Editing a minibinder against a BolA domain protein

An arginine projects from a helix of the target, a BolA domain-containing protein from Pezizomycotina fungi. Its charged tip can donate hydrogen bonds, while its long stem offers a surface for packing. The binder facing it is a 92-residue miniprotein. Nothing here is measured: all structures and outcomes are computed.

Target sequence: MDPRLPQTLSNLHINESTPATMASTSGELAETQRITPEVLKSKLIEKLEATHVEIDDKDGCGQMIEAIIVSPQFTKKTTLARHRLVNAALKEEIAAIHAWSPKCHTPEEWEKKKPQA

Starting binder: SSSSFSEFSAEEIRFLREFLKSYPEDEVDDDEVLKRALSILKRVIRNPDLMRAFRRIIAEALGMTSPPSPEEADEYLSEIYDDIKRRLARRR

The predicted pose of the binder on its target:
């Protein structure tokens, strides 16, 4: 098992394969070079139809990020399935973050659990 | 050892990886699969070494760069465990 797992993972080359277009077009404008709370929110709204997003940079360095994500697409899904959706939507961004902790709620759940202490 | 107490077997690791990737799809509704998952999760609850291994398997299944915290893993475990019990009760 172990010899196969490392080879399979190394075949996937997750971050390094997508340099194809960014370097050649960076001369015009830096559109997606940085991971910011705004970029994360934008992608979550677009890809998951998020109705509310909060990004909390716990350590102030962008390496420990907690997020609250509210989306109707989480309806009838377990926490694990919700996190799979989020991680797929933010695949590139999450790779750059050391600790990523999403909390995923439906709009109905969020109405019940709005801000508390 | 026939009943590994402190480590998952290779077969159990493979099973958990597949289970966690597809759960809770409706097609993972085979009683044998659900009972096996429940049995494994019961051991994880009681054994810190197995919990540590479980957290790693979750991280791999989710494409995470680091494993979830013990608190997050416990929350995942509790929700999955309860849902499996509910599904088994319906399948009688």
């Amino acid at each position: 098992m172990d010899p196969r797992l490392p080879q399979t993972l190394s075949n996937l080359h997750i971050n390094e394969s997508t340099p194809a277009t960014m370097a050649s077009t960076s001369g015009e404008l830096a559109e997606t070079q940085r991971i910011t709370p705004e970029v994360l929110k934008s992608k979550l709204i677009e890809k998951l139809e998020a109705t509310h997003v909060e990004i909390d940079d716990k350590d102030g360095c962008g390496q420990m990020i907690e997020a609250i994500i509210v989306s109707p697409q989480f309806t009838k899904k377990t926490t694990l399935a919700r996190h799979r959706l989020v991680n797929a939507a933010l695949k590139e961004e999450i790779a750059a973050i050391h600790a990523w902790s999403p909390k995923c709620h439906t709009p109905e759940e969020w109405e019940k659990k709005k801000p508390q202490a | 050892s026939s009943s590994s107490f402190s480590e998952f077997s290779a077969e159990e690791i493979r099973f958990l990886r597949e289970f966690l990737k597809s759960y809770p799809e409706d097609e993972v509704d085979d009683d044998e699969v659900l009972k096996r998952a429940l049995s494994i999760l019961k051991r994880v609850i009681r054994n810190p070494d197995l919990m540590r291994a479980f957290r790693r398997i979750i991280a791999e299944a989710l494409g995470m760069t680091s494993p979830p915290s013990p608190e997050e893993a416990d929350e995942y475990l509790s929700e999955i465990y309860d849902d499996i019990k509910r599904r088994l009760a319906r399948r009688r």

That arginine, target R84, initially hydrogen-bonds to the backbone of binder L20 and Y23, while the binder's third and fourth helices supply most other contacts. Each mutant is compared with the parent, the best design so far, and its edits are kept only if it becomes the new parent. Edited positions always belong to the binder.

1. The edit is L to F at position 62, in the third helix, where leucine rests against target L80, H83 and R84 and its backbone hydrogen-bonds to target N87. What this produces is weaker predicted binding. No reliable pose emerges, perhaps because the rigid ring is too bulky for the space leucine fills.

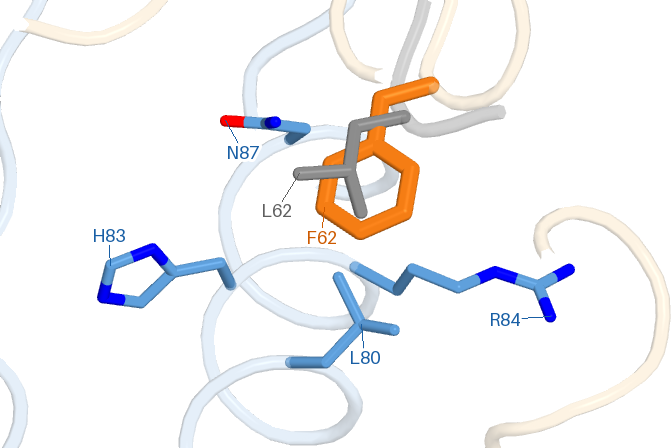
L to F at position 62, with the old side chain gray, the new one orange, and target L80, H83, R84 and N87 blue. Only one of the repeated predictions is pictured each time, with dashes for its possible hydrogen bonds; a bond that most other predictions lack is treated as absent in the text.

2. This mutant combines A to V at position 61 (third helix) with D to V at position 83 (fourth helix). Neither old residue touches the target steadily. The pair likely makes a much tighter binder, which becomes the parent. V61 packs against target R84 and V83 grazes target T78; binder E25 gains a salt bridge to target R84, and binder I58 reaches target L80. Added nonpolar surface may help, but neither edit can be credited alone.

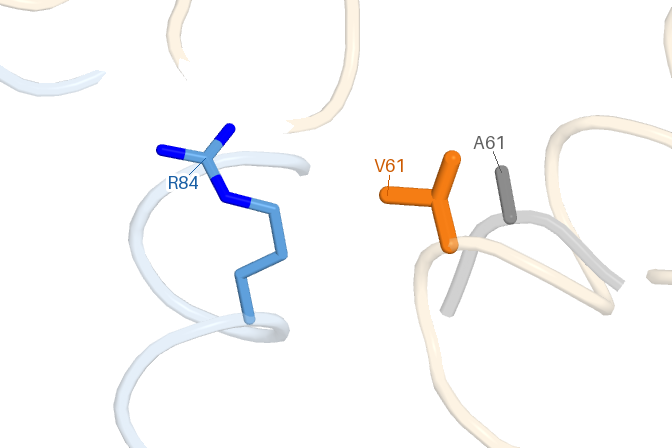
A to V at position 61, beside target R84.

3. L to F at position 62 returns, with E to R at position 79. The leucine holds its original contacts, while the fourth-helix glutamate lies against target T78 and T79, hydrogen-bonding to the latter's side chain and backbone. Here is the prediction: binding is sharply down. The mutant cannot be placed with confidence. Arginine cannot accept hydrogen bonds as glutamate does, which may compound the cost of the phenylalanine.

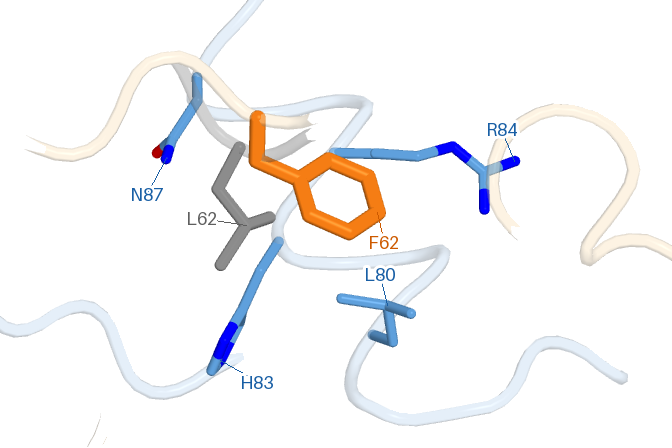
L to F at position 62, overlaid on the parent's pose, with target L80, H83, R84 and N87.

4. The edit is Y to F at position 23, in the loop after the first helix, where the backbone hydrogen-bonds to target R84. Removing the hydroxyl pushes predicted binding upward, and this mutant becomes the parent. F23 keeps the backbone bond, and binder I58 loses contact with target L80. These contacts do not explain the gain.

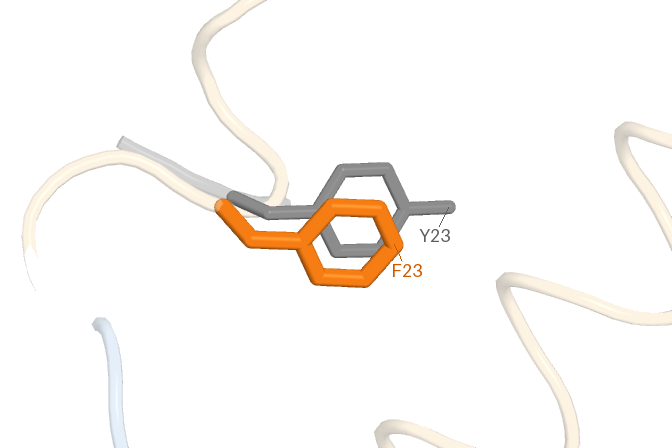
Y to F at position 23, with no target residue near enough to draw.

5. The fourth helix receives E to L at position 75 and Y to R at position 76. E75 hydrogen-bonds to target T79; Y76 covers target T79, L80 and H83 and hydrogen-bonds to the histidine. With these edits in place, modelled binding is much weaker than the parent's. No dependable pose remains. Losing the broad tyrosine ring is a plausible cause, though the edits are not separated.

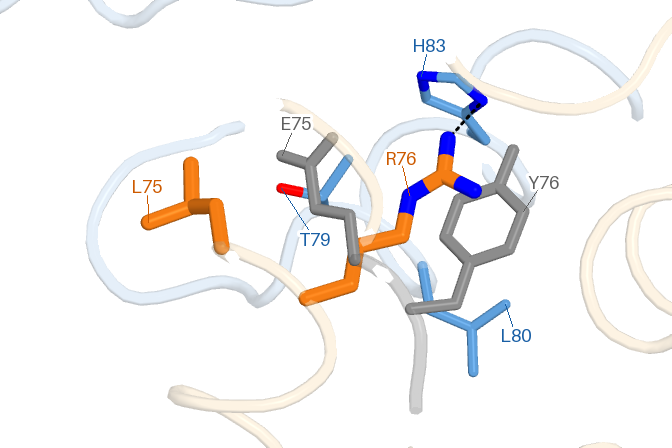
Y to R at position 76 and E to L at position 75, with target T79, L80 and H83.

6. The edits are P to F at position 24 and E to Y at position 25. In this loop, P24 touches target T78, and E25 forms salt bridges with target K77 and R84. The pair is predicted to weaken binding greatly, and the pose becomes uncertain. Losing the proline's rigidity, the glutamate's complementary charge, or both could be responsible.

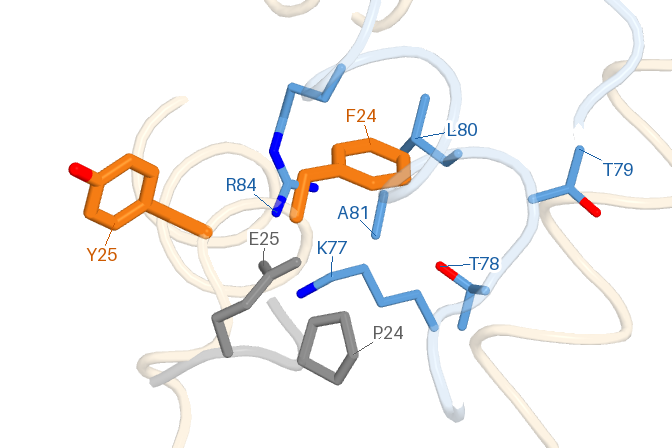
E to Y at position 25 and P to F at position 24, overlaid on the parent's pose, with target residues including K77, T78 and R84.

7. V to A at position 61 accompanies E to L at position 79. V61 leans on target R84, and E79 hydrogen-bonds to target T79. What these edits produce is far weaker computed binding, with no trustworthy pose. A leucine side chain cannot make the glutamate's hydrogen bonds, and alanine offers less packing surface than valine; either may matter.

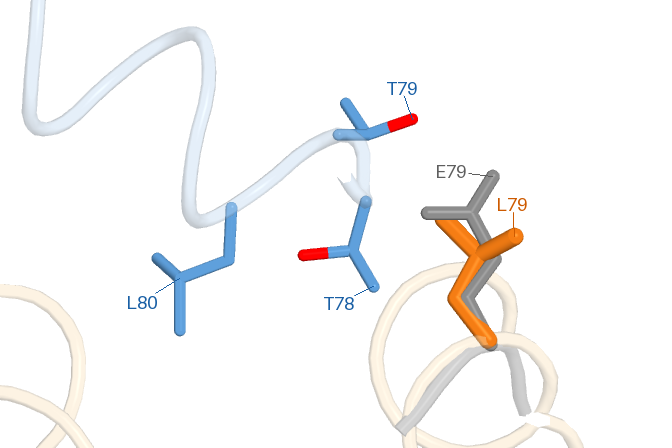
E to L at position 79, overlaid on the parent's pose, with target T78, T79 and L80.

8. This mutant carries L to V at position 62 and E to M at position 75. L62 sits among target L80, H83 and R84, and E75 hydrogen-bonds to target T79. The edits likely make a much looser binder. V62 keeps the leucine's other contacts but, along with binder V61, loses target R84. M75 packs against target T79, and binder I80 gains contact with target L80 as binder L20 loses it. Valine may be too short for this site.

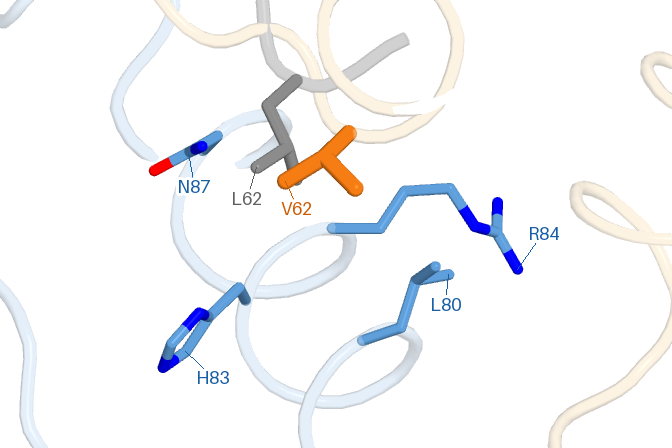
L to V at position 62, with target L80, H83, R84 and N87.

9. The edits are K to N at position 21, in the first helix, and E to W at position 25. The K21 backbone hydrogen-bonds to target R84, and E25 pairs with target K77 and R84. The computed call is that binding is steeply down. Both new residues pack against target R84, and N21 retains the backbone bond, but binder L20 leaves target L80. The added packing probably cannot replace the salt bridges.

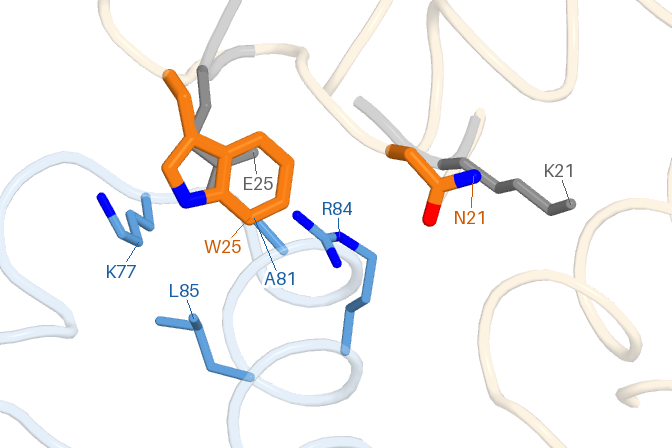
E to W at position 25 and K to N at position 21, with target K77, A81, R84 and L85.

10. K to W at position 21 comes with G to I at position 63, in the loop after the third helix. K21 bonds to target R84 through its backbone, and G63 brushes target I94. Together they push predicted binding downward. W21 adds packing on target R84 and I63 meets target A88 and K91, but binder F23, E25 and L62 lose their contacts with that arginine, which may outweigh the gains.

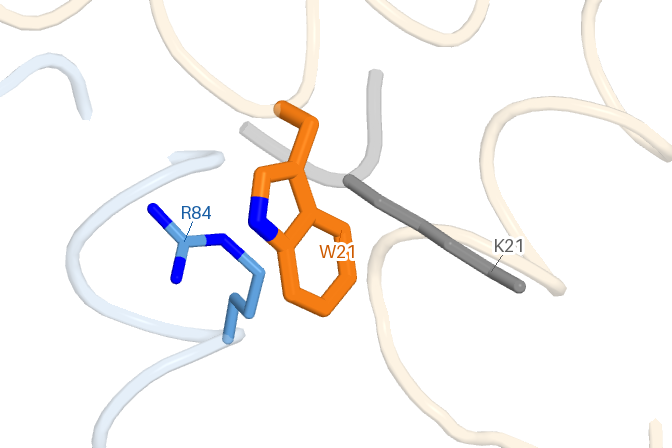
K to W at position 21, beside target R84.

11. The sole edit is G to R at position 63, where glycine lightly touches target I94. With arginine in place, expected binding is far weaker than the parent's. R63 packs against target I94, but the binder shifts: its S22, E25 and I58 gain contacts while its L20, P24 and V61 lose packing. The loop may need glycine's small size or backbone freedom.

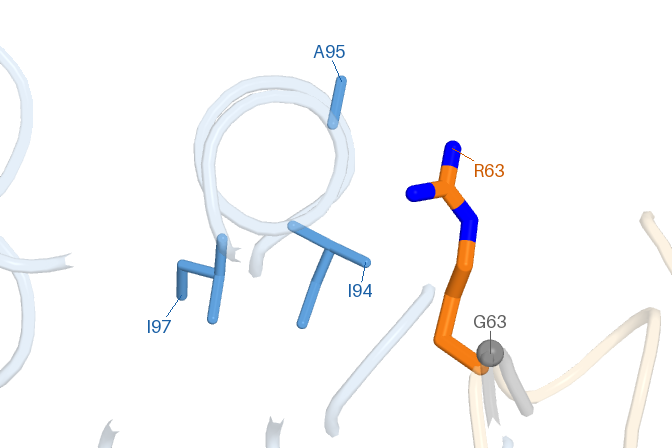
G to R at position 63, with the parent overlaid on the new pose beside target I94, A95 and I97.

12. K to E at position 21 is paired with E to M at position 25. Both old residues engage target R84, and E25 also pairs with target K77. The calculations predict weakened binding. E21 adds packing on target R84 and M25 lies along target K76, K77 and T78, but the salt bridges vanish, as do hydrogen bonds from binder L20, F23 and E75. An acid at position 21 apparently does not substitute for one at 25.

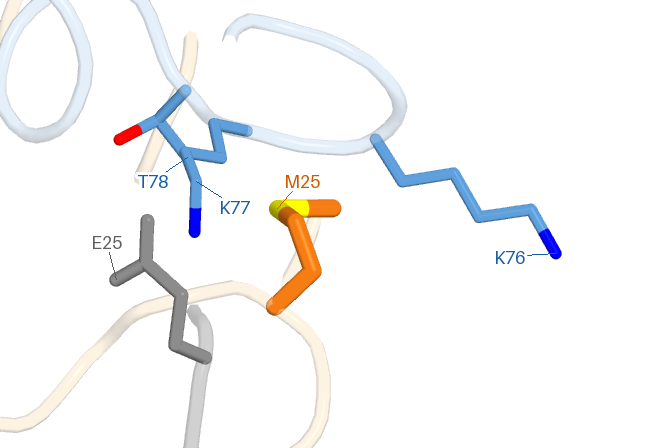
E to M at position 25, with the parent overlaid on the new pose beside target K76, K77 and T78.

13. The edits are F to A at position 5, a loop residue without lasting target contact, and P to A at position 24, which touches target T78. What they produce is looser predicted binding. A5 stays clear of the target, A24 meets target A81, and the backbones of binder L20, K21 and F23 release target R84. Proline may hold this turn in shape, although an indirect effect of position 5 remains possible.

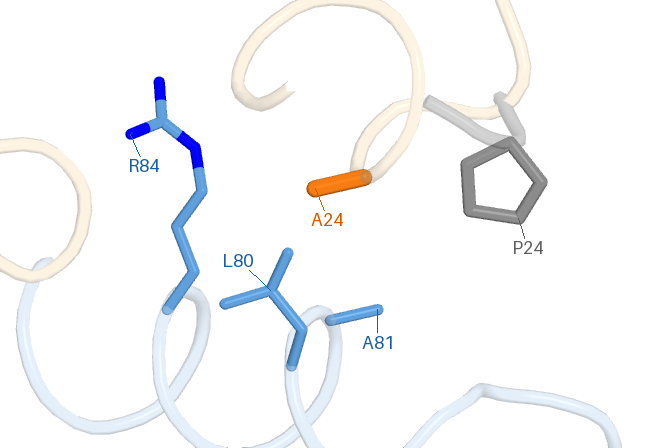
P to A at position 24, with the parent overlaid on the new pose beside target L80, A81 and R84.

14. L to K at position 20 joins I to L at position 80, in the fourth helix. Binder L20 packs against target L80 and bonds through its backbone to target R84; binder I80 only skims target L80. The mutant is likely a far looser binder, and it has no well-defined pose. Placing a charge against the target's leucine, near its arginine, is a possible cause.

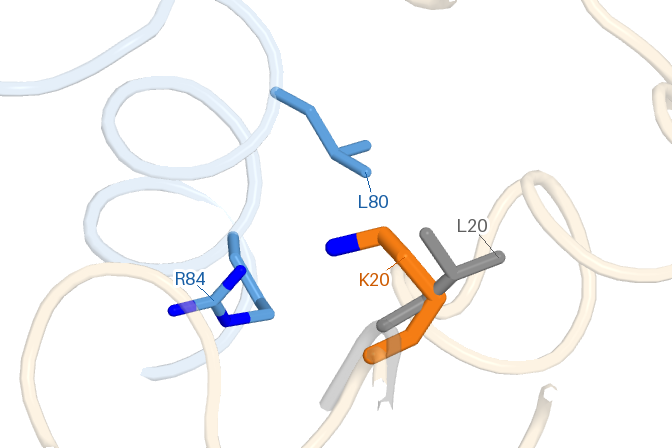
L to K at position 20, overlaid on the parent's pose, with target L80 and R84.

15. The edit is F to I at position 23, whose backbone hydrogen-bonds to target R84. Here is the prediction: binding is sharply down. I23 loses that bond and just grazes target T78, while binder L20 and E75 lose hydrogen bonds and binder P24 loses its packing. A side chain that branches next to the backbone may distort the turn.

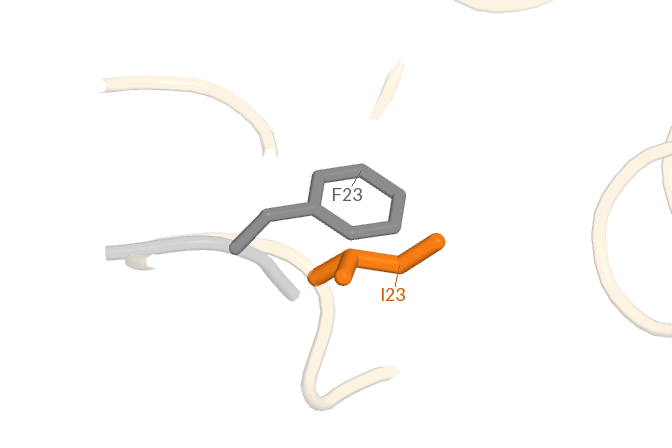
F to I at position 23, with no target residue near enough to draw.

16. F to V at position 23 comes with M to V at position 64. The F23 backbone bonds to target R84, and loop residue M64 rests on target W100. These edits push modelled binding downward. V23 makes no steady contact, and V64 only brushes target N87 and I94. Branching at position 23 may again be unfavorable, as may the shorter reach at 64.

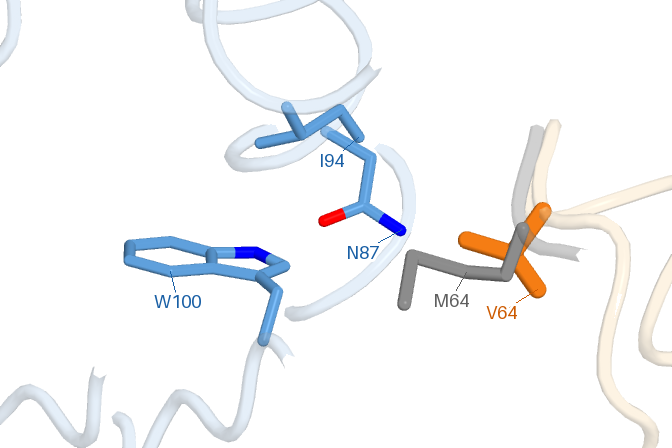
M to V at position 64, with target N87, I94 and W100.

17. The edits are G to E at position 63, which skims target I94, and E to M at position 75, which hydrogen-bonds to target T79. With both in place, predicted binding is weaker than the parent's. E63 grazes target K91, M75 packs against target T79 and binder I80 meets target L80, but binder F23 loses its bond to target R84. Replacing the glycine is again a plausible cost.

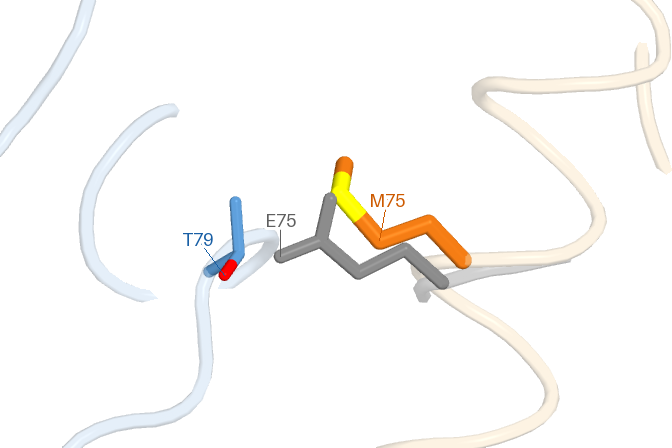
E to M at position 75, beside target T79.

18. This mutant combines E to I at position 75 with I to L at position 80. E75 hydrogen-bonds to target T79, and binder I80 scarcely reaches target L80. The pair is predicted to strengthen binding, and the mutant becomes the parent. I75 packs against target T79 and binder L80 against target L80. Binder S22 and S66 gain hydrogen bonds to target R84 and H98, respectively, though binder L20 and V61 lose packing. A better nonpolar fit along the fourth helix may explain the gain, but neither edit is isolated.

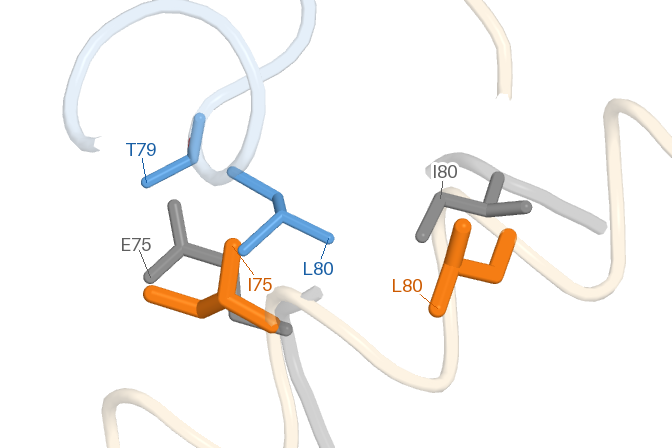
E to I at position 75 and I to L at position 80, with target T79 and L80.

19. The edit is M to E at position 64, where methionine now lightly touches target N87, I94 and W100. What this produces is much weaker predicted binding. E64 hydrogen-bonds to target H83 and N87, but binder S22 and S66 lose their hydrogen bonds and binder E25 parts from target K77. The new bonds may not repay these losses and the cost of taking a charge out of water.

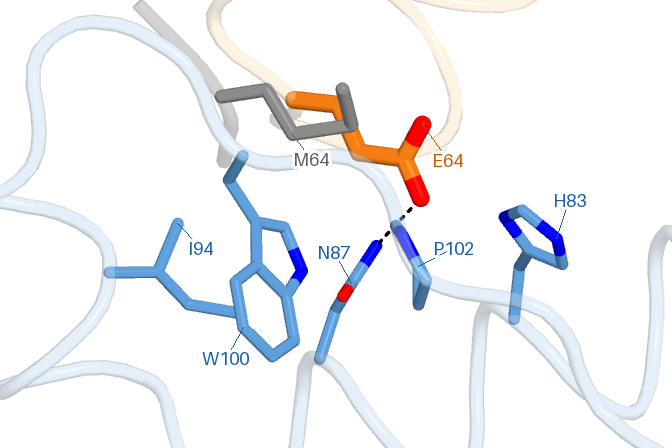
M to E at position 64, with target H83, N87, I94, W100 and P102.

The best design is mutant 18, predicted to bind far better than the start, with a confidently modelled interface. Its changed residues are F23, V61, I75, L80 and V83.

Final binder: SSSSFSEFSAEEIRFLREFLKSFPEDEVDDDEVLKRALSILKRVIRNPDLMRAFRRIIAEVLGMTSPPSPEEADIYLSELYDVIKRRLARRR

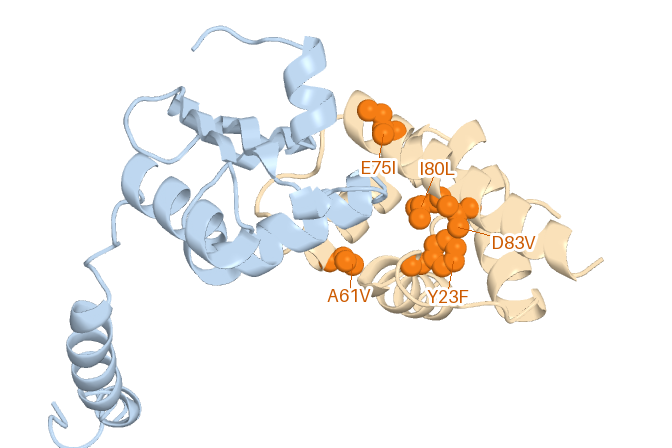
The final complex, with the target pale blue, the binder pale orange, and side chains that differ from the start as orange spheres.

The predictions favor a binder that offers target R84 backbone hydrogen bonds from positions 20 to 23. They prefer phenylalanine at 23, followed by proline at 24 and a glutamate at 25 that can pair with target K77. Along the target stretch from T78 to N87, they favor binder L62 and Y76 for packing, binder E79 for hydrogen bonds to target T79, and the nonpolar pairing of binder I75 and L80. The binder's valines at 61 and 83 help as a pair, although neither holds a steady contact in the final complex.

Single edits argue against phenylalanine at binder position 62, isoleucine at 23, arginine at 63 and glutamate at 64. Combined edits suggest, less firmly, keeping binder L20 nonpolar and position 63 a glycine. Above all, the predictions discourage gaining new contacts at the expense of the backbone bonds and salt bridges around the target's arginine.